Variants of a nanobody designed against dihydrofolate reductase

The starting design was a 124-residue nanobody (VHH), modelled with all three of its CDR loops against dihydrofolate reductase. All structures and outcomes described here came from model predictions, and experiments might show different effects on binding. Residues are numbered sequentially along each chain, not by an antibody scheme.

Target sequence: MYHSTQVNLIAAVAKNRAIGYQNQLLFHIEADLKRFKALTLHHPIIMGRHTFLSLPHGPLPQRRNIVLSQTVPAFDGCEVATSLEAALQLCAHAPEVFIIGGASVYQQAMPFADKLYLTEVDVTSKQADAFFPPFTDWVLTNHEHFPKTSTLPTFSFNIYEK

Starting design: QVQLQESGGGLVQPGGSLRLSCAASGFTFGDAMMSWVRQAPGEGREWVSGINAAGGVTDYADSVKGRFTIARDNVKNTLYLLMDSLKSDDTAVYYCAKHSAWGIWADGRIIDSWGQGTQVTVSS

The predicted pose of the binder on its target:
């Protein structure tokens, strides 16, 4: 919670909380992309510069896009904040916000987090170089399981709360 | 099959300029975030610059900001790095890198394909 605003983290993770990887770990899960859109639509989203750079067409439509940067003062179609707390202050009138990454931003947001929306993919990454923060004292409150298919590993949509 | 082929490297004096190119095939180039990564002798790989799929958002490492310009031509499926005011510290093999598809990976640093690299040597 940040004042009266619910703070949500949303991510897809492999085993051992892996979220980043220097090569070849690629998950195209159509159901996850649909879920991400449904959850974040019409809510502010907060992201680091590198996550913003990964958005193919820049800012995501129908959402306030807030990019954390100390050195770049503006991105077209976005709000820019110099810190996570400054970004959260910009969202003071919103009932909810979503932290969409990257690893450093998730770690900074954990002290404020109320819900973790995690897509947990049942794969082990031996070469991961970025990780979602530990959440061992969080309670699983919702679980939706998807079995392995010919094209996708086993994965689950999980919601964690304190 | 993803193919990334860099060119335009060479030997240049300090203060000089080079333009690197990367020809891309085997994927929809206009859908991918692209970057340049370099590796100096005896060092790890260092991210240099990135550009989003449409080309409207760019970013640079502090060590090259103001001197290097990343660009892309989504008609010719080509990534560019214009390097100005070159220094000896810029000596490295430069790689064209393709990032994974958007969205669910939060760091923007997830690279799924690399080129062979092109050598840039800045020497007086």
């Amino acid at each position: 919670m940040y004042h009266s605003t619910q703070v949500n983290l949303i991510a897809a993770v492999a085993k051992n909380r892996a979220i980043g990887y220097q090569n070849q770990l690629l998950f195209h899960i159509e159901a996850d992309l649909k879920r991400f859109k449904a959850l974040t639509l019409h809510h502010p989203i907060i992201m680091g510069r590198h996550t913003f750079l990964s958005l193919p067409h820049g800012p995501l439509p129908q959402r306030r896009n807030i990019v954390l940067s100390q050195t770049v003062p503006a991105f077209d179609g976005c709000e820019v904040a110099t810190s996570l707390e400054a970004a959260l202050q910009l969202c003071a009138h919103a009932p909810e916000v979503f932290i969409i990454g990257g690893a450093s931003v998730y770690q900074q947001a954990m002290p404020f987090a109320d819900k973790l929306y995690l897509t947990e993919v049942d794969v082990t990454s031996k070469q991961a170089d970025a990780f979602f923060p530990p959440f061992t004292d969080w309670v699983l409150t919702n679980h939706e399981h998807f079995p392995k298919t010919s094209t996708l590993p086993t994965f689950s949509f999980n919601i964690y709360e304190k | 099959q993803v193919q990334l082929q860099e060119s335009g490297g060479g030997l240049v004096q300090p203060g000089g300029s080079l333009r690197l190119s990367c020809a891309a095939s085997g994927f929809t180039f206009g859908d991918a975030m692209m970057s340049w990564v370099r590796q100096a002798p005896g060092e790890g790989r260092e991210w240099v610059s990135g550009i989003n799929a449409a080309g409207g958002v760019t970013d640079y490492a502090d060590s090259v900001k103001g001197r290097f310009t990343i660009a892309r031509d989504n008609v010719k499926n080509t990534l560019y790095l214009l390097m100005d005011s070159l220094k000896s510290d810029d000596t490295a093999v430069y790689y064209c890198a393709k990032h994974s598809a958007w969205g669910i990976w939060a760091d923007g640093r997830i690279i799924d394909s690399w080129g062979q690299g092109t050598q840039v040597t800045v020497s007086s």

CDR1 and CDR2 covered target residues 49 to 56, a helix and the loop after it. The binder's Met33, Ala53 and Val57 made nonpolar contacts there, its Asn52 and Ala54 hydrogen-bonded to the target backbone, and its Asp59 formed a salt bridge with target Arg49, which also lay near the like-charged framework Lys65. In CDR3, Trp105 rested against target Ala12, Val13 and Ile19, Arg109 against target His50, and Ile110 against target Gly20. Each mutant carried one new replacement in the binder, made on the best design so far and compared with it.

Asn52→Met, in CDR2, was predicted to be severely damaging. The asparagine had hydrogen-bonded to the backbone of target Leu55, and with methionine the nanobody could no longer be placed reliably on the target. Methionine is longer and has no amide, so it probably removed a bond that helped locate CDR2.

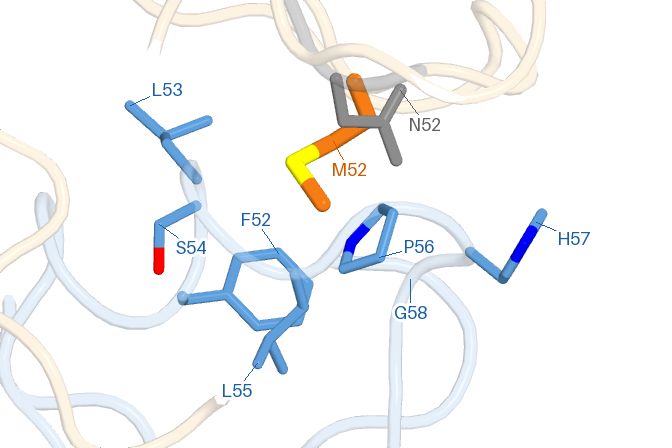
Asn52→Met near target Leu53, Ser54, Leu55 and Pro56, with the old side chain in gray, the new one in orange and target residues in blue. In every panel, a dashed line is a polar contact in that particular model; the text follows the consensus of the predictions, so the two can differ.

The CDR3 mutant Gly108→Gln was expected to be a weaker binder. The glycine had only grazed target His50 and Ser54, and the mutant gave no dependable model of the complex. There may have been too little room for glutamine beside the helix, or the loop may have needed glycine's backbone freedom.

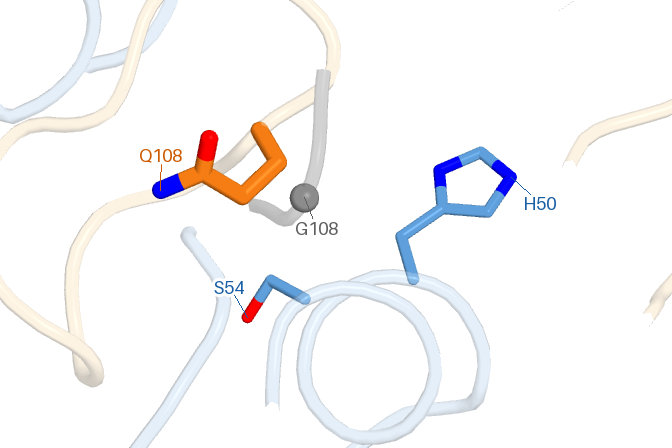
Gly108→Gln beside target His50 and Ser54.

Asp107→Phe, also in CDR3, was predicted to be tolerated, with no clear change. The aspartate had lightly touched target His50, Thr51, Gly102 and Ala130. The phenylalanine instead lay against target Ala12 and Ile19, and binder Ile110 gained contact with target Tyr21. This added nonpolar contact brought no net benefit, and aspartate was kept.

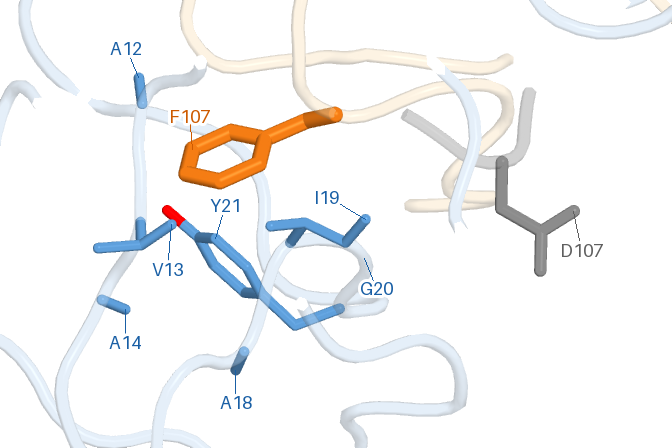
Asp107→Phe near target Ala12, Ile19 and Tyr21, with the old binder laid onto the new pose.

Replacing a CDR2 alanine, Ala54→Arg, was expected neither to help nor to hurt. The main-chain hydrogen bond to target Pro56 survived, while the arginine leaned on target Pro56 and His57 and hydrogen-bonded to the latter. The backbone bond, available to either residue, may have been what mattered here, and the replacement was not adopted.

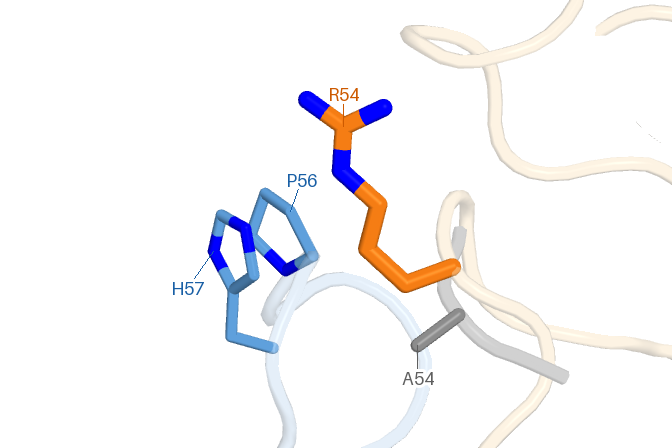
Ala54→Arg with target Pro56 and His57.

With Trp105→Tyr in CDR3, predicted binding stayed about the same. Tryptophan's contacts with target Ala12, Val13 and Ile19 gave way to contacts with target Ile10, Ala11, Ala12, Asp32 and Phe36, including a hydrogen bond to Asp32. The two aromatic residues apparently offered comparable ways to occupy this region, and the starting design remained the best so far.

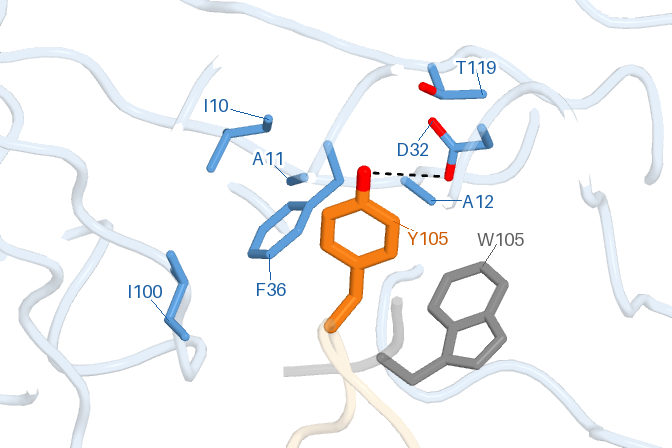
Trp105→Tyr among target Ile10, Ala11, Ala12, Asp32 and Phe36.

At the same position, Trp105→Gly was predicted to be advantageous. The indole's contacts were lost, but the glycine formed a main-chain hydrogen bond with target Ile100. Its neighbour Ile104 gained another with target Ala12 and came to rest against target Asp32. Removing the ring probably let the CDR3 backbone approach closely enough to pair with the target's own. Gly105 was carried forward.

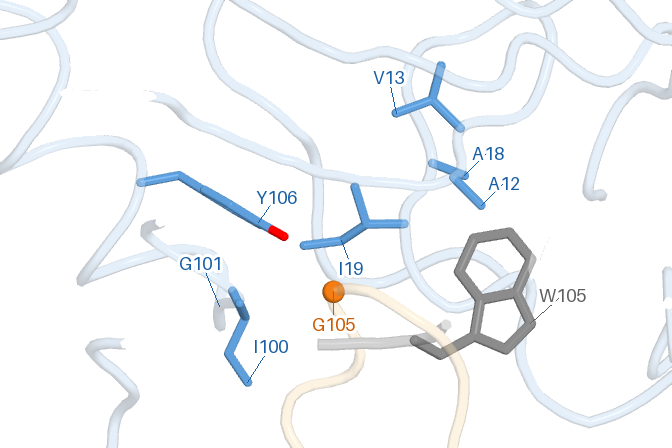
Trp105→Gly near target Ala12, Val13, Ile19 and Ile100.

The CDR1 mutant Met33→Asn was predicted to bind much more weakly. Methionine had lain across target Leu53 and Ser54, and without it no trustworthy placement of the binder emerged. A short, polar asparagine presumably could not cover the leucine as the flexible, nonpolar methionine had.

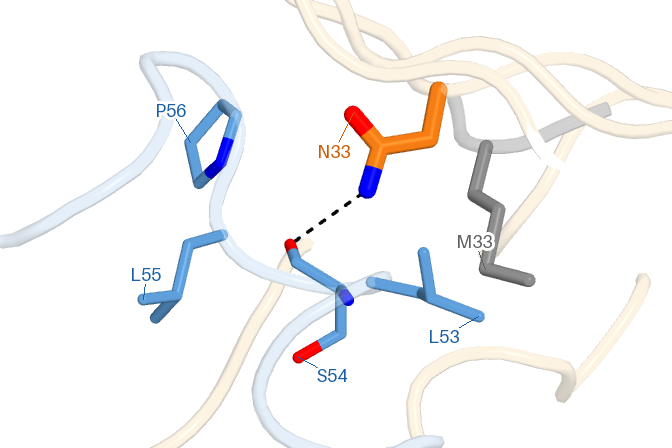
Met33→Asn beside target Leu53, Ser54, Leu55 and Pro56.

Ile110→Leu, in CDR3, was expected to hurt. In the best design so far, the isoleucine sat against target Gln22 and Asp129. Leucine met target Gly20 and Ala128 instead, and binder Asn52 added a contact with target Leu53. The two side chains are alike in size and hydrophobicity, which suggested that the position of the branch affected how the loop settled.

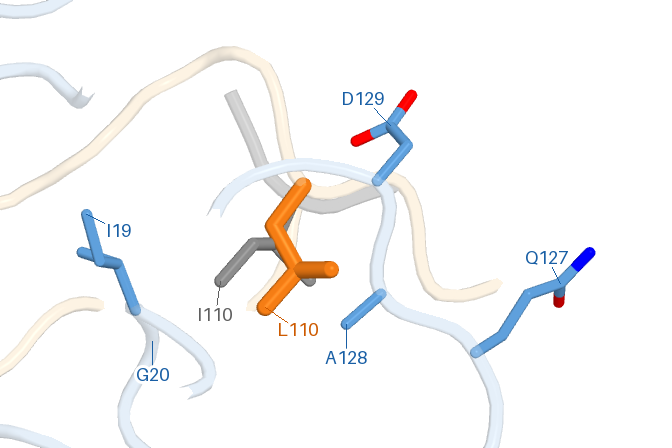
Ile110→Leu near target Gly20, Ala128 and Asp129, with the old binder laid onto the new pose.

Near the end of CDR3, Asp112→Gly was predicted to be damaging. A marginal contact with target Asn23 became an equally faint one with target Gln22, but the rest of the loop changed more. Binder Trp102 picked up target Ala12 and Tyr21, and binder Asp107 reached target Ala130. Meanwhile, binder Ile104 left target Asp32, and binder Ala106 lost its backbone hydrogen bond to target Thr51. The aspartate may therefore have served mainly to hold the loop's shape.

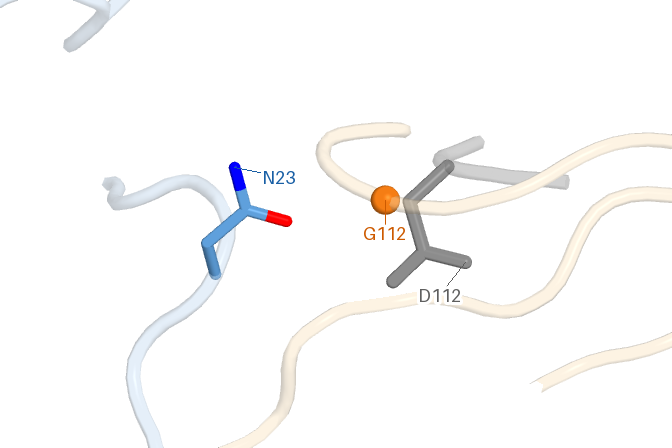
Asp112→Gly beside target Asn23.

The mutant Ala101→Arg, early in CDR3, was expected to be a stronger binder. Alanine had scarcely reached target Leu26, whereas arginine hydrogen-bonded to target His28, and binder Ile104 gained contact with target Ile10. The long side chain seems to have supplied a polar partner for a residue beyond alanine's reach. Arg101 was retained alongside Gly105.

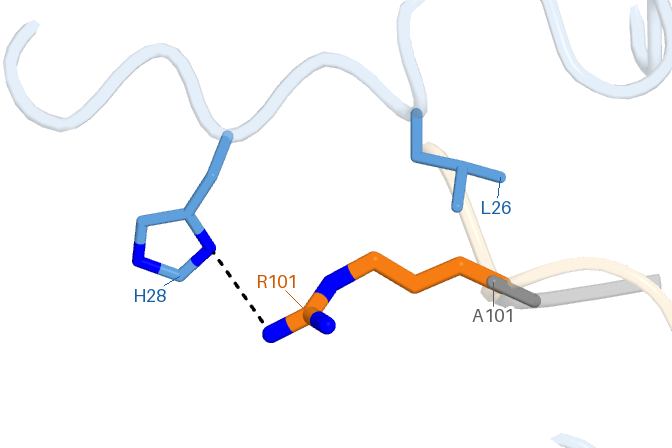
Ala101→Arg with target Leu26 and His28.

On this background, the Gly105→Ser mutant was predicted to bind more weakly. Glycine had brushed target Ile19, Ile100, Gly101, Gly102, Ala103 and Tyr106, and serine kept only a faint contact with Ile100. The binder shifted, its Trp102 leaving target Ser54 and Leu55 and its Ile104 leaving target Ile10. Even a small side chain appeared to disturb the closely seated loop.

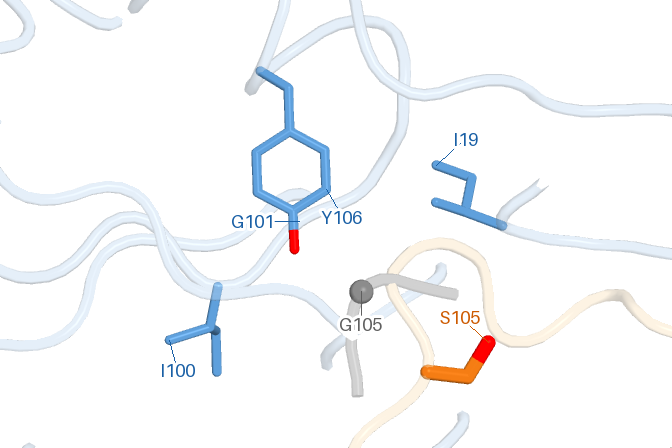
Gly105→Ser among target Ile19, Ile100, Gly101 and Tyr106.

Ser100→Pro, near the start of CDR3, was expected to help. Neither residue made a lasting contact with the target, and binder Ile110 lost its contact with target Gln22, so the contacts did not explain the gain. Proline restricts the backbone and might have steadied the loop in a suitable shape. It joined Arg101 and Gly105 in the best design so far.

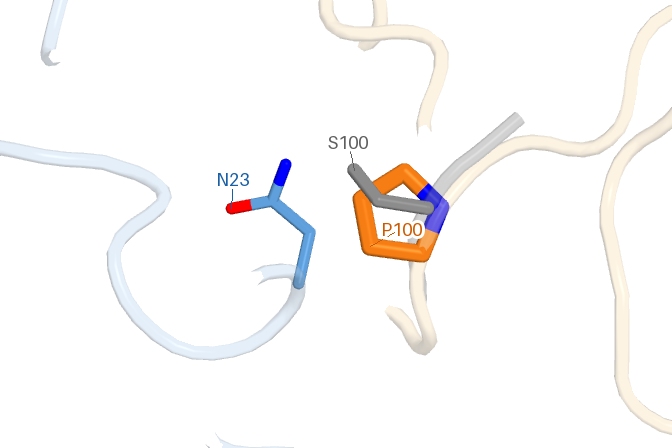
Ser100→Pro shown with target Asn23.

Asp112→Leu was predicted to be highly damaging. Where aspartate had only skimmed target Asn23, leucine pressed against target Tyr21, a new contact that did not account for the loss. Since glycine had also fared poorly here, aspartate's charge or polarity may have supported the base of CDR3 in a way neither substitute could.

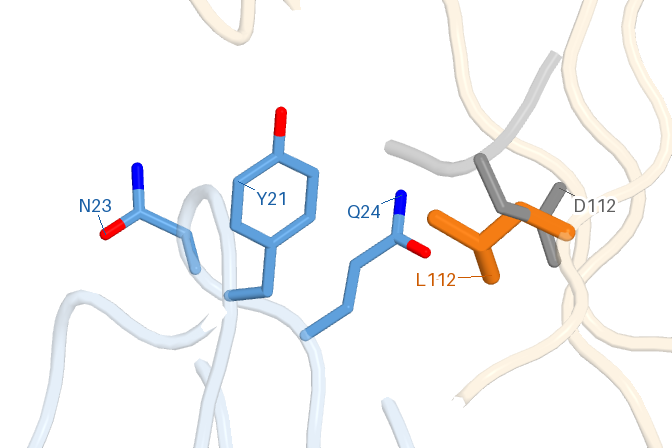
Asp112→Leu near target Tyr21, Asn23 and Gln24.

Gly105→Ser, now tested with Pro100 present, was expected to give a weaker binder. In place of glycine's glancing contacts, serine fitted against target Ala11, Ile19 and Tyr106 and hydrogen-bonded to the backbone of target Ala12. Binder Ile104 lay against that alanine but lost its main-chain bond to it. The serine had apparently displaced a more useful interaction than the one it supplied.

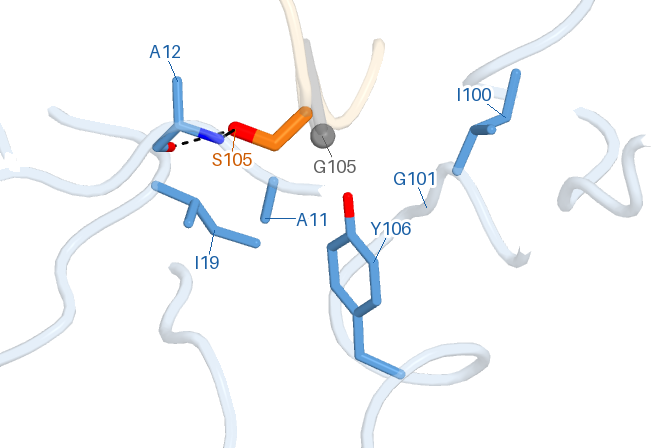
Gly105→Ser among target Ala11, Ala12, Ile19 and Tyr106.

In CDR1, Ala32→His was predicted to be tolerated, leaving binding essentially unchanged. Neither side chain consistently met the target, although binder Asp112 gained contact with target Gln22. The position seemed to lie outside the working interface, and alanine was kept.

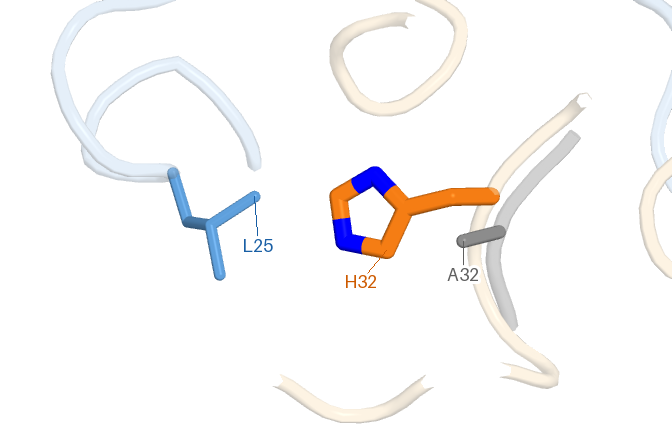
Ala32→His shown with target Leu25.

The CDR3 replacement Gly103→Thr was expected to make little difference. Glycine had been just within reach of target Gln22, while threonine settled against target Leu26. This position apparently had room for a small branched side chain but gained nothing from it, so the replacement was not carried forward.

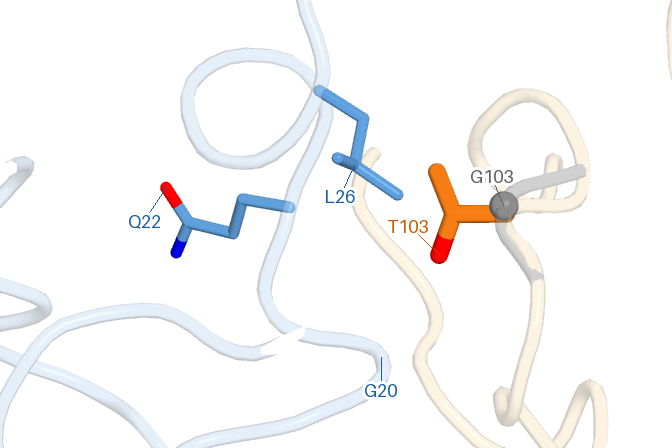
Gly103→Thr near target Gly20, Gln22 and Leu26.

With Gly105→Thr, the nanobody was predicted to bind far more weakly. Glycine's light contacts around target Ile100 became firmer ones with target Phe36 and Ile100. Binder Trp102 lost target Phe36, Ser54 and Leu55 and met target Tyr21, while binder Ile104 gained target Leu60. The branched threonine probably crowded the site and dislodged the tryptophan, in keeping with the milder harm from serine. The aromatic residues tested earlier may have been accommodated by a different loop arrangement.

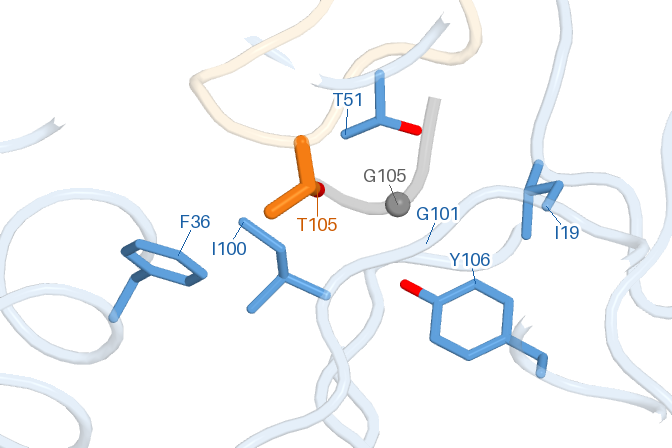
Gly105→Thr among target Ile19, Phe36, Ile100 and Tyr106.

The best design overall combined Trp105→Gly, Ala101→Arg and Ser100→Pro. It was expected to be a much stronger binder than the starting design, and its interface was modelled with confidence.

Final design: QVQLQESGGGLVQPGGSLRLSCAASGFTFGDAMMSWVRQAPGEGREWVSGINAAGGVTDYADSVKGRFTIARDNVKNTLYLLMDSLKSDDTAVYYCAKHPRWGIGADGRIIDSWGQGTQVTVSS

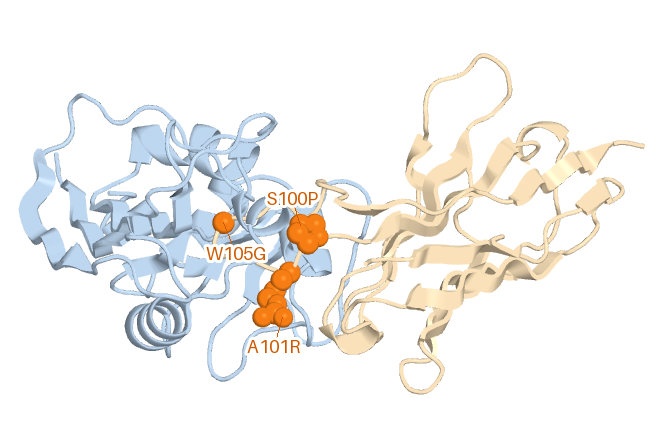
The final complex, with the target in pale blue, the binder in pale orange and the side chains that differ from the start as orange spheres.

Taken together, the predictions favoured a binder that held this target in two places. On target residues 49 to 57, they favoured a long nonpolar side chain at binder position 33 and a hydrogen-bonding amide at position 52, although only one alternative was tested at each. The binder's Ala53 and Val57, its Ala54 backbone and the salt bridge from its Asp59 to target Arg49 completed that patch.

The second hold came from CDR3. Binder Ile104 lay among target Ile10, Ala11, Asp32, Leu33 and Phe36 and bonded through its backbone to target Ala12, while binder Trp102 spanned target Phe36, Ser54, Leu55 and Pro56. Further along, the binder's Ala106 backbone bonded to target Thr51 and its Arg109 rested on target His50. Around these contacts, the predictions favoured proline at binder position 100, a long polar side chain at 101 to reach target His28, glycine at 105 and 108, isoleucine over leucine at 110, and aspartate at 112. Binder positions 32, 54, 103 and 107 each accepted the one replacement tried. The predictions disfavoured giving up Met33 or Asn52, adding a side chain at 105, and gaining local contacts at the expense of the backbone bonds and nonpolar contacts that seated CDR3.